Side-chain requirements of a nanobody directed at NapD

The chaperone NapD from Campylobacter peloridis offers a surface of strands, flanked by helices, on which glutamates lie among aliphatic and aromatic side chains. A binder must cover the nonpolar groups without stripping the carboxylates of water and leaving them with no partner. The binder examined here is a nanobody of 113 residues. All structures and binding outcomes are computed, not measured.

Target sequence (possibly a single domain of the protein): MNLSSVLILTTEEKIEKLKEQIQKVPCCTIELVQDEKIIVVIESKNLNDELKAYKQLEQLDGVVSINMVFSYQDLDEEREKILKANLEINSFDEKLNNNDLEYYGNIYRKY

Starting nanobody: EVQLVESGGGVVQPGGSLRLSCVASRIDYRPYLMAWYRQTPGNQRDWLATIFGRGSTNYADSVKGRFTVSRDNAKNTVYLQMNSLRPEDTALYYCRDRILDYWGQGTLVTVSS

Predicted complex (target, then binder):
């Protein structure tokens, strides 16, 4: 089970159509739209399905750029490890911009 | 401008129940990976429960069986149902978007006879 998010940059003229197209891509859900930026969550069974979803998003009309901004793989077992490790960290809640939290439980590279 | 707002806290007797809500502030903000935490004075925030956009959940051992996290995507709301409350559940309760790292301001739960 893979969970990742991507930041899509678009333009004012393309954004409304692009939002509609993103909702049709399997495994993808829009989390935030702000200005000409869209955060899309990809939840998939495996890396192949994640890459398929990413490639479909990348090809949509209106995508100026697309970058992975969060990745969380193997949510069952790795998730428990991440949560236990974070509870042992001195200031889990005090470090909201902690890079380790954004990649915690998966050292897999950004897409 | 993106905000998460918790509500539903209050004073309740031991053994009682409360339901907390966490509402996302905007139509264009639909948090996918949400978690509940609590904090007592002088202590770090403790993770309690997590819920995914499609409804799967995880719980800390300390609340498993007593607390239930759920969501209503149409209302853009995540809930924490707390049953069989104990004095040690007294805390400030927060919701958090684990993807974007947004936190609510918290809602106070007091369990006292």
């Amino acid at each position: 089970m893979n969970l990742s998010s991507v930041l899509i940059l678009t333009t004012e003229e393309k954004i409304e159509k692009l939002k509609e197209q993103i909702q049709k891509v399997p495994c993808c859900t829009i989390e935030l739209v702000q200005d000409e930026k869209i955060i899309v969550v990809i939840e998939s069974k495996n890396l192949n399905d994640e890459l398929k979803a990413y490639k479909q998003l990348e090809q949509l009309d209106g995508v100026v750029s697309i970058n992975m901004v969060f990745s969380y793989q193997d949510l069952d077992e790795e998730r428990e490890k991440i949560l236990k490790a974070n509870l042992e960290i001195n200031s889990f809640d005090e470090k909201l911009n902690n890079n380790d939290l954004e990649y915690y439980g998966n050292i897999y590279r950004k897409y | 401008e993106v905000q998460l707002v918790e509500s539903g806290g209050g004073v309740v007797q031991p053994g009682g129940s409360l339901r907390l809500s966490c509402v996302a502030s905007r139509i264009d903000y639909r948090p996918y990976l949400m978690a509940w935490y609590r904090q007592t004075p002088g202590n770090q925030r403790d993770w309690l429960a997590t819920i995914f956009g499609r409804g799967s959940t995880n719980y800390a051992d300390s609340v498993k069986g007593r607390f239930t996290v759920s969501r209503d995507n149409a209302k853009n709301t995540v809930y924490l149902q707390m049953n069989s409350l104990r004095p040690e559940d007294t805390a400030l309760y927060y919701c958090r978007d684990r993807i974007l790292d947004y936190w609510g301001q918290g809602t106070l739960v007091t369990v006292s006879s």

Numbering is sequential along each chain and follows no antibody scheme. In the starting model, the nanobody's CDR1 pairs its backbone with target Glu31 and Val33, CDR2 approaches target Leu3 and Glu43, and CDR3 rests on a patch that includes target Leu32, Ile39, Val41 and Phe70. Each round mutates the best design so far, called the template, and is judged against it. All mutations are in the nanobody.

1. The mutant Asp97Glu shows diminished predicted binding. Asp97, in CDR3, lies close to the like charge of target Glu31. Glutamate keeps that unfavorable pairing while adding a methylene group, and the pose shifts. The longer side chain may be harder to accommodate, and the starting design remains the template.

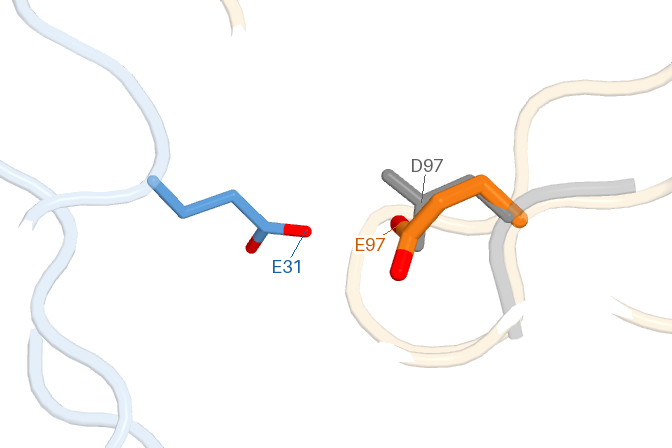
Asp97Glu beside target Glu31, with the old side chain in gray, the new one in orange and target residues in blue. Dashes in these pictures mark polar contacts in a single prediction; the description keeps to bonds found in a majority of the models.

2. Introduced together, Ile99Lys and Leu100Tyr severely compromise predicted affinity. In the template's CDR3, Ile99 packs against target Glu31, Val41 and Phe70, and Leu100 against target Glu31, Leu32 and Ile39. The variant has no reliable pose. A charge and a bulky phenol could each disturb this largely nonpolar patch, but their effects cannot be separated.

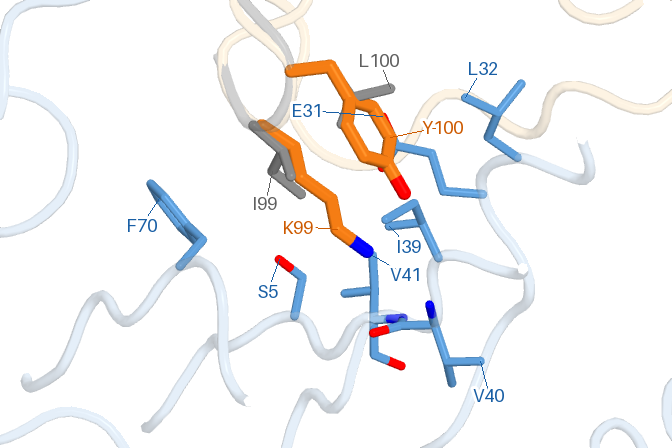
Ile99Lys and Leu100Tyr laid onto the earlier pose, near target Glu31, Leu32, Ile39, Val41 and Phe70.

3. Arg54Leu with Leu100Tyr seems to diminish modelled affinity greatly. Arg54, in CDR2, normally lies against target Glu43 and donates a hydrogen bond to its backbone, which a leucine side chain cannot do. Again no dependable complex emerges. The recurrence of Leu100Tyr casts suspicion on it without isolating it.

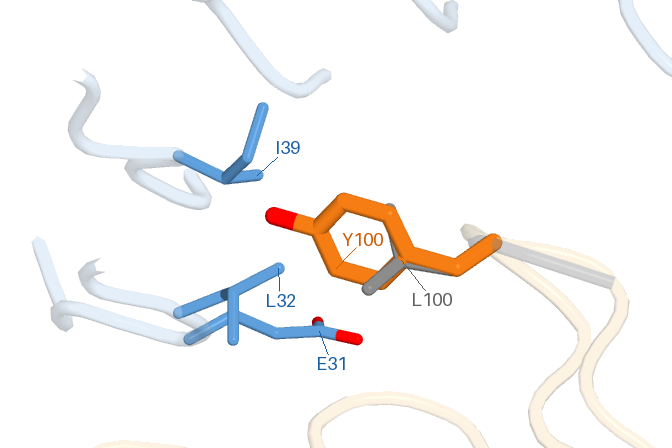
Leu100Tyr laid onto the earlier pose, with target Glu31, Leu32 and Ile39.

4. Asp97Ser probably makes a worse binder, by prediction. Serine removes the charge near target Glu31 but finds no lasting contact. As the pose moves, nanobody Arg26 loses its hydrogen bond to the backbone of target Val33, and Leu100 leaves target Ile39. Since both glutamate and serine fare worse, aspartate may help to shape CDR3 in a way that outweighs the repulsion.

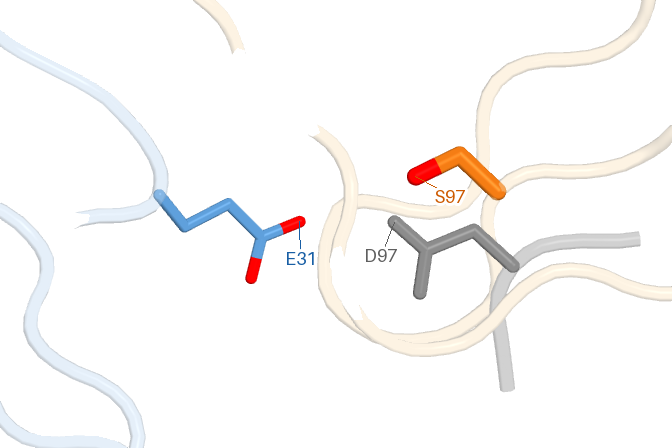
Asp97Ser beside target Glu31.

5. In the mutant carrying Pro31Arg and Leu100Tyr, predicted binding is sharply diminished. Pro31, in CDR1, only grazes target Glu31. Arginine could in principle pair with that carboxylate, but the variant cannot be placed with confidence. Loss of proline's backbone restraint may contribute, although Leu100Tyr has now accompanied this result with three different partners.

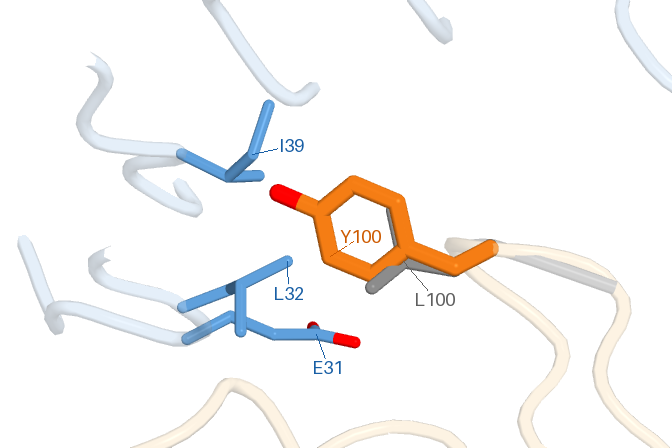
Leu100Tyr superposed on the earlier pose, among target Glu31, Leu32 and Ile39.

6. Introduced into CDR2, Phe52Met and Arg54Asn compromise predicted affinity. Methionine keeps the phenylalanine's contact with target Leu3 and also reaches target Glu43. Asparagine hydrogen-bonds to Glu43, but lacks the arginine's packing and its bond to that residue's backbone. The pose shifts and nanobody Tyr29 parts from target Glu31, so the new contacts apparently do not repay those lost.

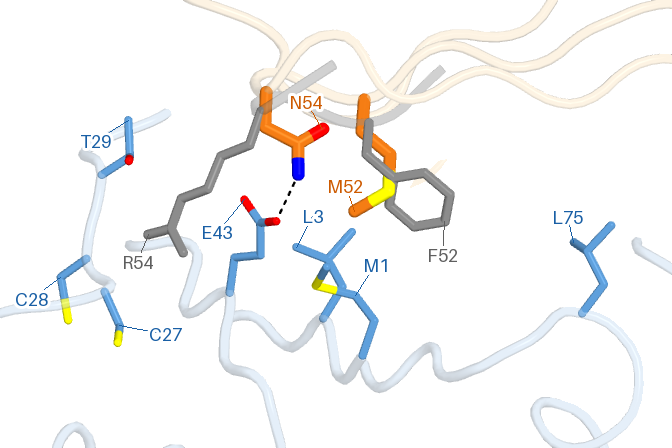
Phe52Met and Arg54Asn, with target Met1, Leu3, Thr29 and Glu43.

7. Arg98Tyr seems to leave computed affinity intact. The CDR3 arginine scarcely reaches target Phe70, whereas tyrosine packs against it. In the adjusted pose, however, nanobody Tyr29 and Ile99 both lose their packing on target Glu31. The gain and the losses plausibly cancel, and the mutation is not retained.

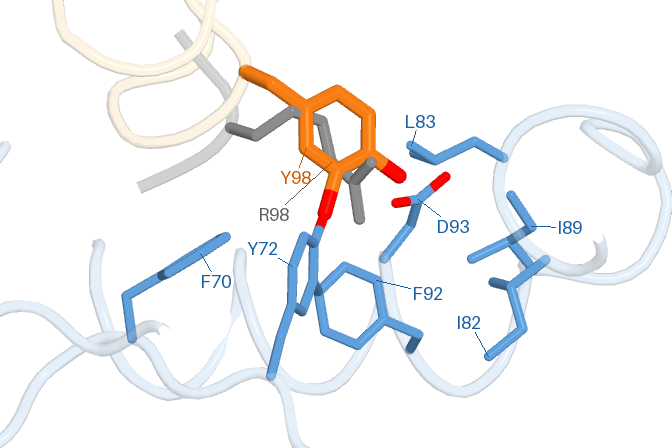
Arg98Tyr near target Phe70, Tyr72, Ile82 and Phe92.

8. Asn58Val is predicted to be a roughly neutral change. Asn58, in CDR2, has no persistent contact, while valine lies against target Glu77 and Glu80. The nanobody resettles, so that its Trp47 meets target Lys84 and its Thr50 hydrogen-bonds to Glu80. In exchange, Tyr29 leaves target Glu31 and Phe52 leaves target Leu3. Contact moves from strands to helix without net benefit, and the template stands.

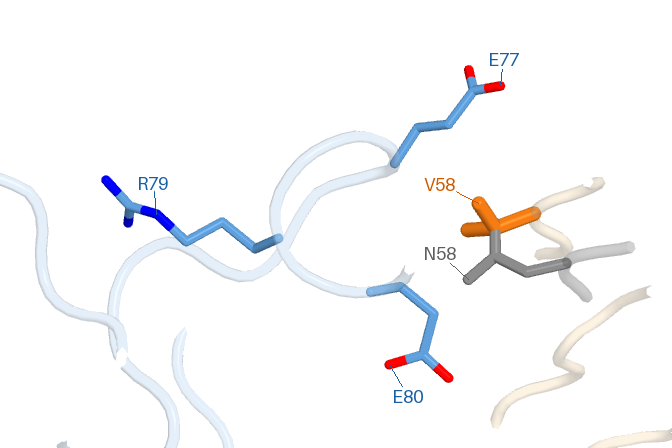
Asn58Val with target Glu77, Arg79 and Glu80.

9. The mutant combining Pro31Lys and Tyr102Phe shows greatly diminished predicted binding. Pro31 and the CDR3 residue Tyr102 make only glancing contact with target Glu31 and Leu32, respectively, yet the variant has no credible pose. The contacts do not explain so large an effect. Proline may hold CDR1 in shape, which would also fit round 5, but neither round changes it alone.

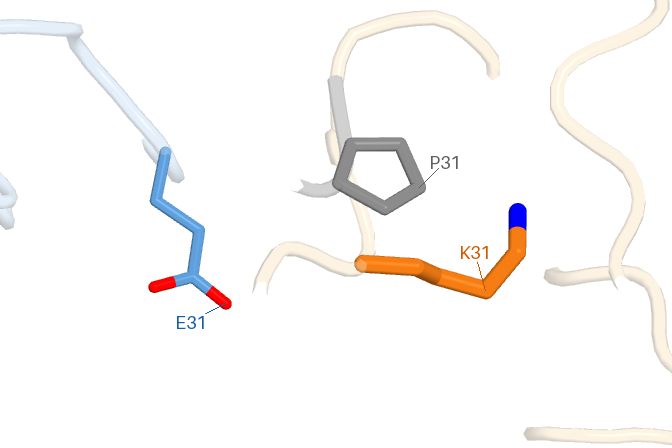
Pro31Lys beside target Glu31.

10. Introduced alone, Asn58Glu improves predicted affinity. Where asparagine has no stable partner, the longer glutamate accepts a hydrogen bond from target Tyr72. The pose adjusts, and nanobody Leu33 gains packing on target Phe70. Unlike valine, glutamate appears to extend the interface without sacrificing contacts on the strands. This variant becomes the template.

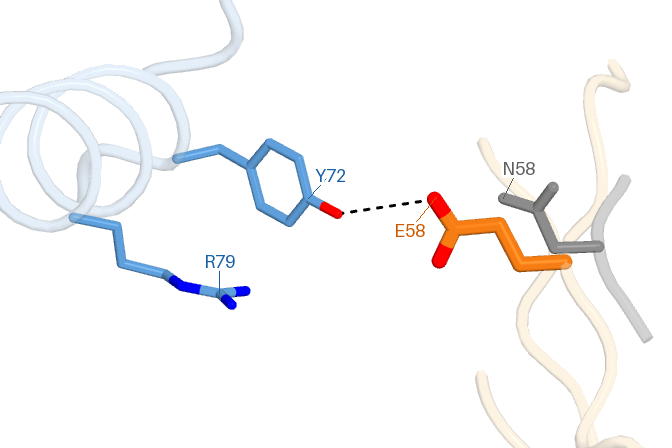
Asn58Glu with target Tyr72 and Arg79.

11. Asp28His with Arg98Leu seems to enhance modelled affinity further. In CDR1, histidine keeps the backbone pairing with target Val33 and packs against that residue, while Leu98 only brushes target Phe70 and Asn86. In the new pose, nanobody Arg26 trades its bond to the Val33 backbone for packing on target Leu32, a hydrogen bond to Gln34 and a salt bridge with Asp93. That rearrangement may account for the gain, but neither mutation can be credited separately. Both enter the template.

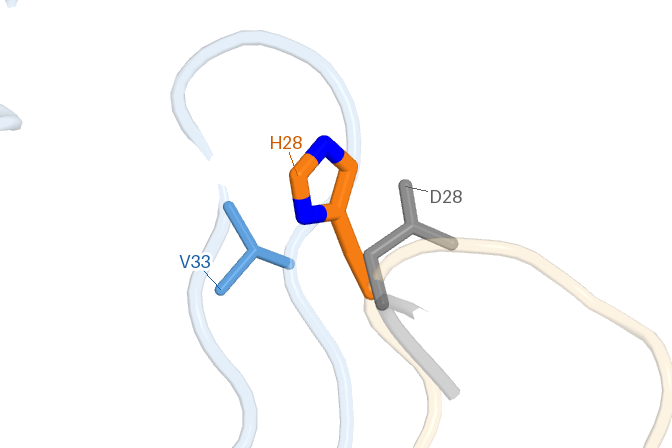
Asp28His at target Val33, with the old binder laid onto the new pose.

12. Arg54Gln with Ile99Val probably makes a far worse binder, according to the prediction. Arg54 is by now only loosely in contact, and glutamine packs against target Glu43. Valine, one carbon smaller than isoleucine, keeps target Glu31 and Phe70 and gains a backbone hydrogen bond to target Tyr104, but no longer reaches Val41. Hydrogen bonds from nanobody Tyr32 to target Glu31 and from Glu58 to target Tyr72 also vanish. An underfilled patch is a plausible cause, though the glutamine may share responsibility.

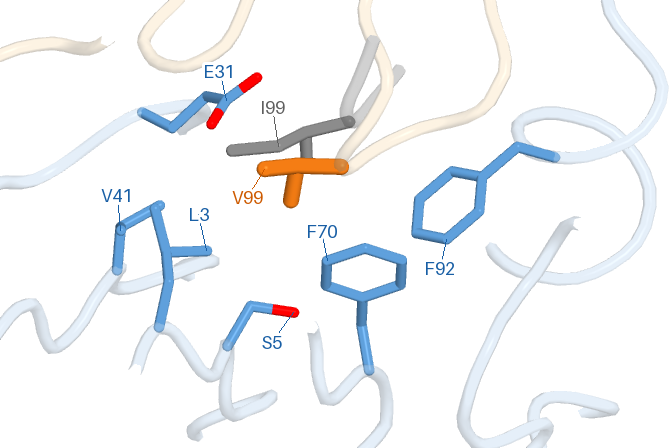
Ile99Val among target Leu3, Glu31, Val41 and Phe70.

13. The mutant Tyr32Phe shows diminished predicted binding. This CDR1 ring still packs against target Leu3, Thr29, Val41 and Glu43, and the backbone hydrogen bond to target Glu31 survives. Without the hydroxyl, however, the hydrogen bond to Glu43 is gone. Nanobody Leu33 also leaves Leu3, and a new salt bridge between Arg54 and Glu43 does not compensate. The hydroxyl probably matters because it satisfies a carboxylate that the ring partly covers.

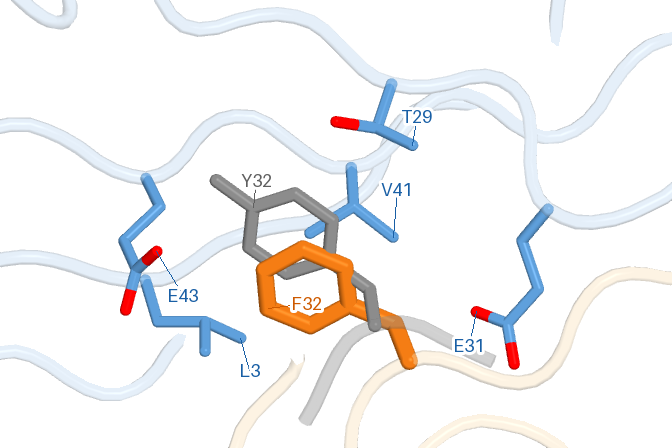
Tyr32Phe with target Leu3, Thr29, Glu31, Val41 and Glu43.

14. Introduced together, Tyr29His and Asp101Ser badly compromise predicted affinity. Tyr29, in CDR1, spans target Glu31 and Leu32, whereas the smaller histidine keeps only Leu32. In CDR3, serine gives up the aspartate's faint contacts with target Asn86, Ile89, Asn90 and Phe92. The shifted nanobody gains a salt bridge from Arg54 to target Glu43, but its Arg26, Glu58 and Leu100 lose target Asp93, Tyr72 and Glu31, respectively. Either mutation could initiate this widespread loosening.

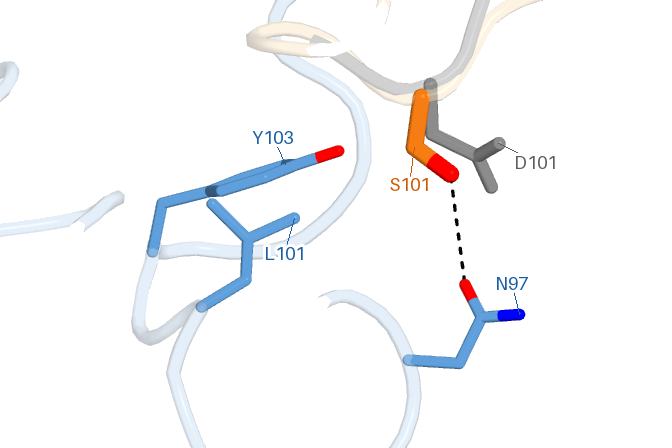
Asp101Ser near target Asn97, Leu101 and Tyr103, with the old binder laid onto the new pose.

15. Phe52Met, now alone, seems to leave computed affinity intact and is not carried forward. The flexible methionine preserves packing on target Leu3 and Tyr72 and adds target Met1, while nanobody Glu58 loses its hydrogen bond to Tyr72. That bond thus appears dispensable when packing is gained nearby. The result also points toward Arg54Asn as the liability in round 6, although the template was different there.

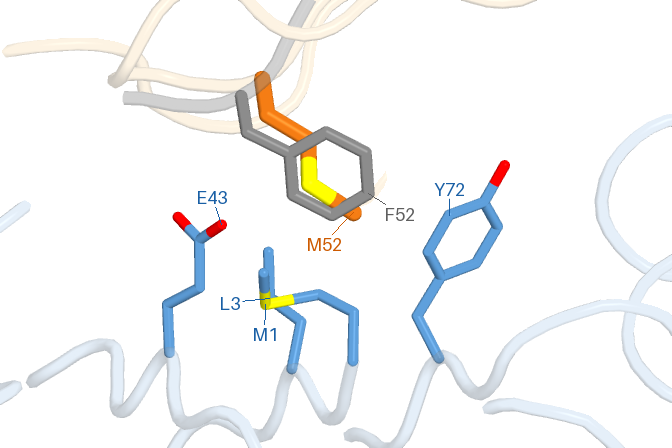
Phe52Met with target Met1, Leu3, Glu43 and Tyr72.

16. Arg54Pro with Leu100Phe is predicted to give a much worse binder. Leu100 now fits among target Glu31, Leu32, Ile39 and Phe92, while Arg54 is peripheral, and the variant yields no trustworthy pose. Proline may distort CDR2. Still, every variant with an aromatic residue at position 100 behaves this way, suggesting that the space suits a branched aliphatic side chain better than a ring.

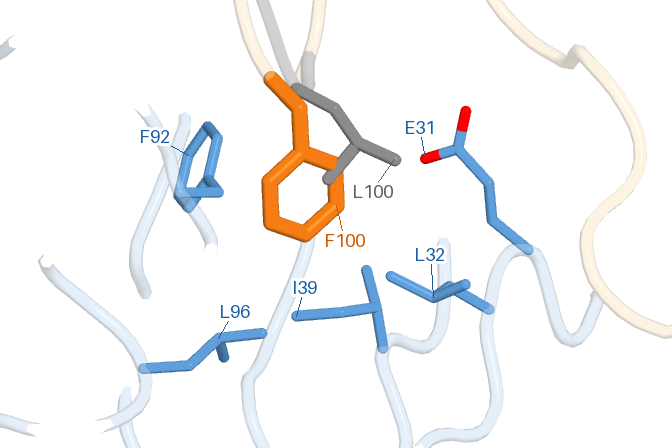
Leu100Phe laid onto the earlier pose, with target Glu31, Leu32, Ile39 and Phe92.

17. In the mutant carrying Tyr32Leu and Ser56Lys, predicted binding is strongly diminished. Leucine retains target Thr29 and Val41 but loses Leu3, Glu43 and both of the tyrosine's hydrogen bonds. In CDR2, Ser56 hardly meets the target, whereas lysine forms a salt bridge with target Asp74 while approaching the like charge of Arg79. The pose moves, bringing nanobody Glu58 onto target Leu83, but Leu33 and Glu58 lose target Tyr72 and Phe52 loses Leu3. Reduced coverage of the strands probably outweighs the new contacts.

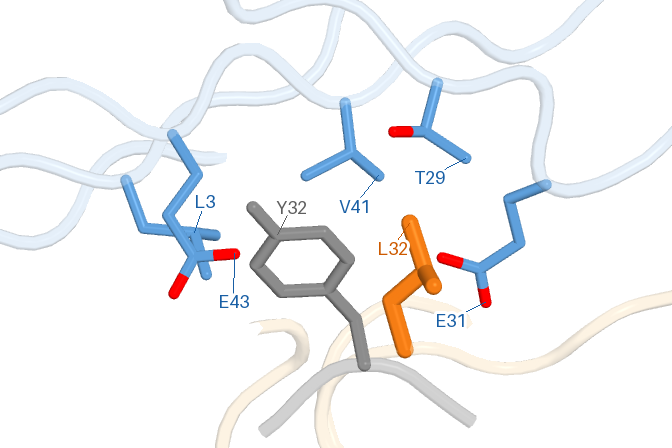
Tyr32Leu with target Leu3, Thr29, Glu31, Val41 and Glu43.

18. Introduced together, Tyr32Leu and Arg54Leu compromise predicted affinity, though less severely. Leucine at position 32 again loses target Leu3 and Glu43, but this time keeps the backbone hydrogen bond to target Glu31. In the shifted pose, nanobody Leu54 packs on target Met1 and Glu43, and the backbones of Gly53 and Leu54 both bond to Glu43, perhaps softening the loss. Because Arg54Leu permits a defined complex here, Leu100Tyr becomes the likelier cause of the result in round 3.

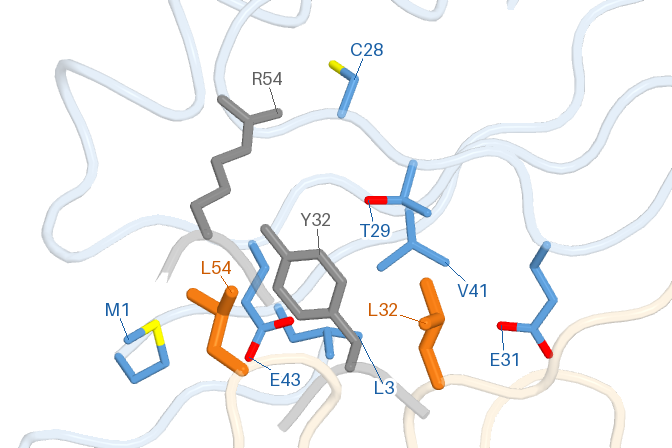
Tyr32Leu and Arg54Leu with target Met1, Leu3, Thr29, Val41 and Glu43.

19. Ser56Thr with Tyr102Leu seems to diminish modelled affinity. Threonine loses the serine's marginal contacts with target Met1 and Glu43, and leucine cannot reproduce the hydrogen bond that Tyr102 now makes to target Asp93. As the pose shifts, nanobody Arg26 also abandons Asp93 for the backbone of target Val33, and Leu33 leaves target Leu3 and Tyr72. Arg54 gains a salt bridge with Glu43. The loss of both links to Asp93 is a reasonable explanation, although the mutations are not tested separately.

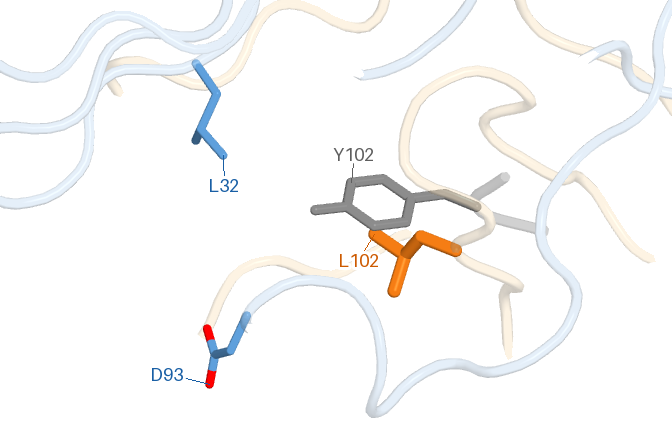
Tyr102Leu with target Leu32 and Asp93.

The best design overall is the template established in round 11, which carries Asp28His, Asn58Glu and Arg98Leu. It is predicted to bind better than the starting nanobody, and its interface is modelled with confidence.

Final nanobody: EVQLVESGGGVVQPGGSLRLSCVASRIHYRPYLMAWYRQTPGNQRDWLATIFGRGSTEYADSVKGRFTVSRDNAKNTVYLQMNSLRPEDTALYYCRDLILDYWGQGTLVTVSS

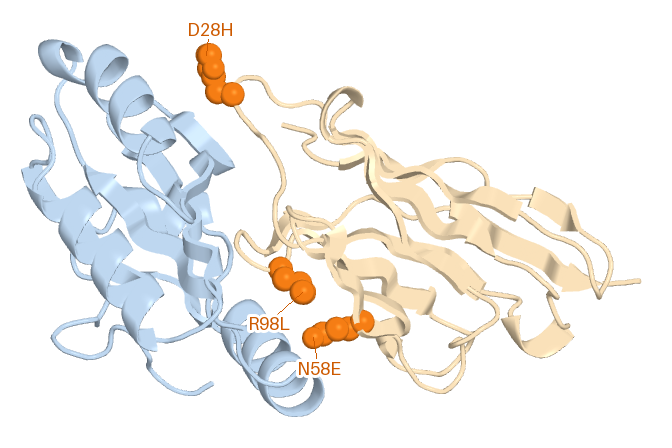
The final complex, with the target in pale blue, the binder in pale orange and the side chains that differ from the start as orange spheres.

Taken together, the predictions favor a binder whose CDR1 pairs its backbone with target Glu31 and Val33 and whose side chains cover the adjacent strands. Nanobody position 32 is best served by tyrosine, with a ring for target Leu3, Thr29 and Val41 and a hydroxyl for Glu43. Ile99 and Leu100 supply branched aliphatic packing over target Leu32, Ile39, Val41 and Phe70, and Tyr29 covers Glu31 and Leu32, although these three are changed only alongside other positions. Position 52 accepts either phenylalanine or methionine against target Leu3 and Tyr72. At the margins, the predictions favor glutamate at position 58 facing target Tyr72, His28 together with Leu98, and Arg26 and Tyr102 as partners for target Asp93.

The same predictions argue against replacing Asp97 with glutamate or serine, despite its acidic neighbor, and against removing the hydroxyl of Tyr32. With less certainty, they disfavor rings at position 100, a smaller or charged residue at position 99, and basic residues in place of Pro31. New salt bridges or helix contacts bring no predicted gain in the variants that give up packing on the strands, so that packing is the feature to preserve first.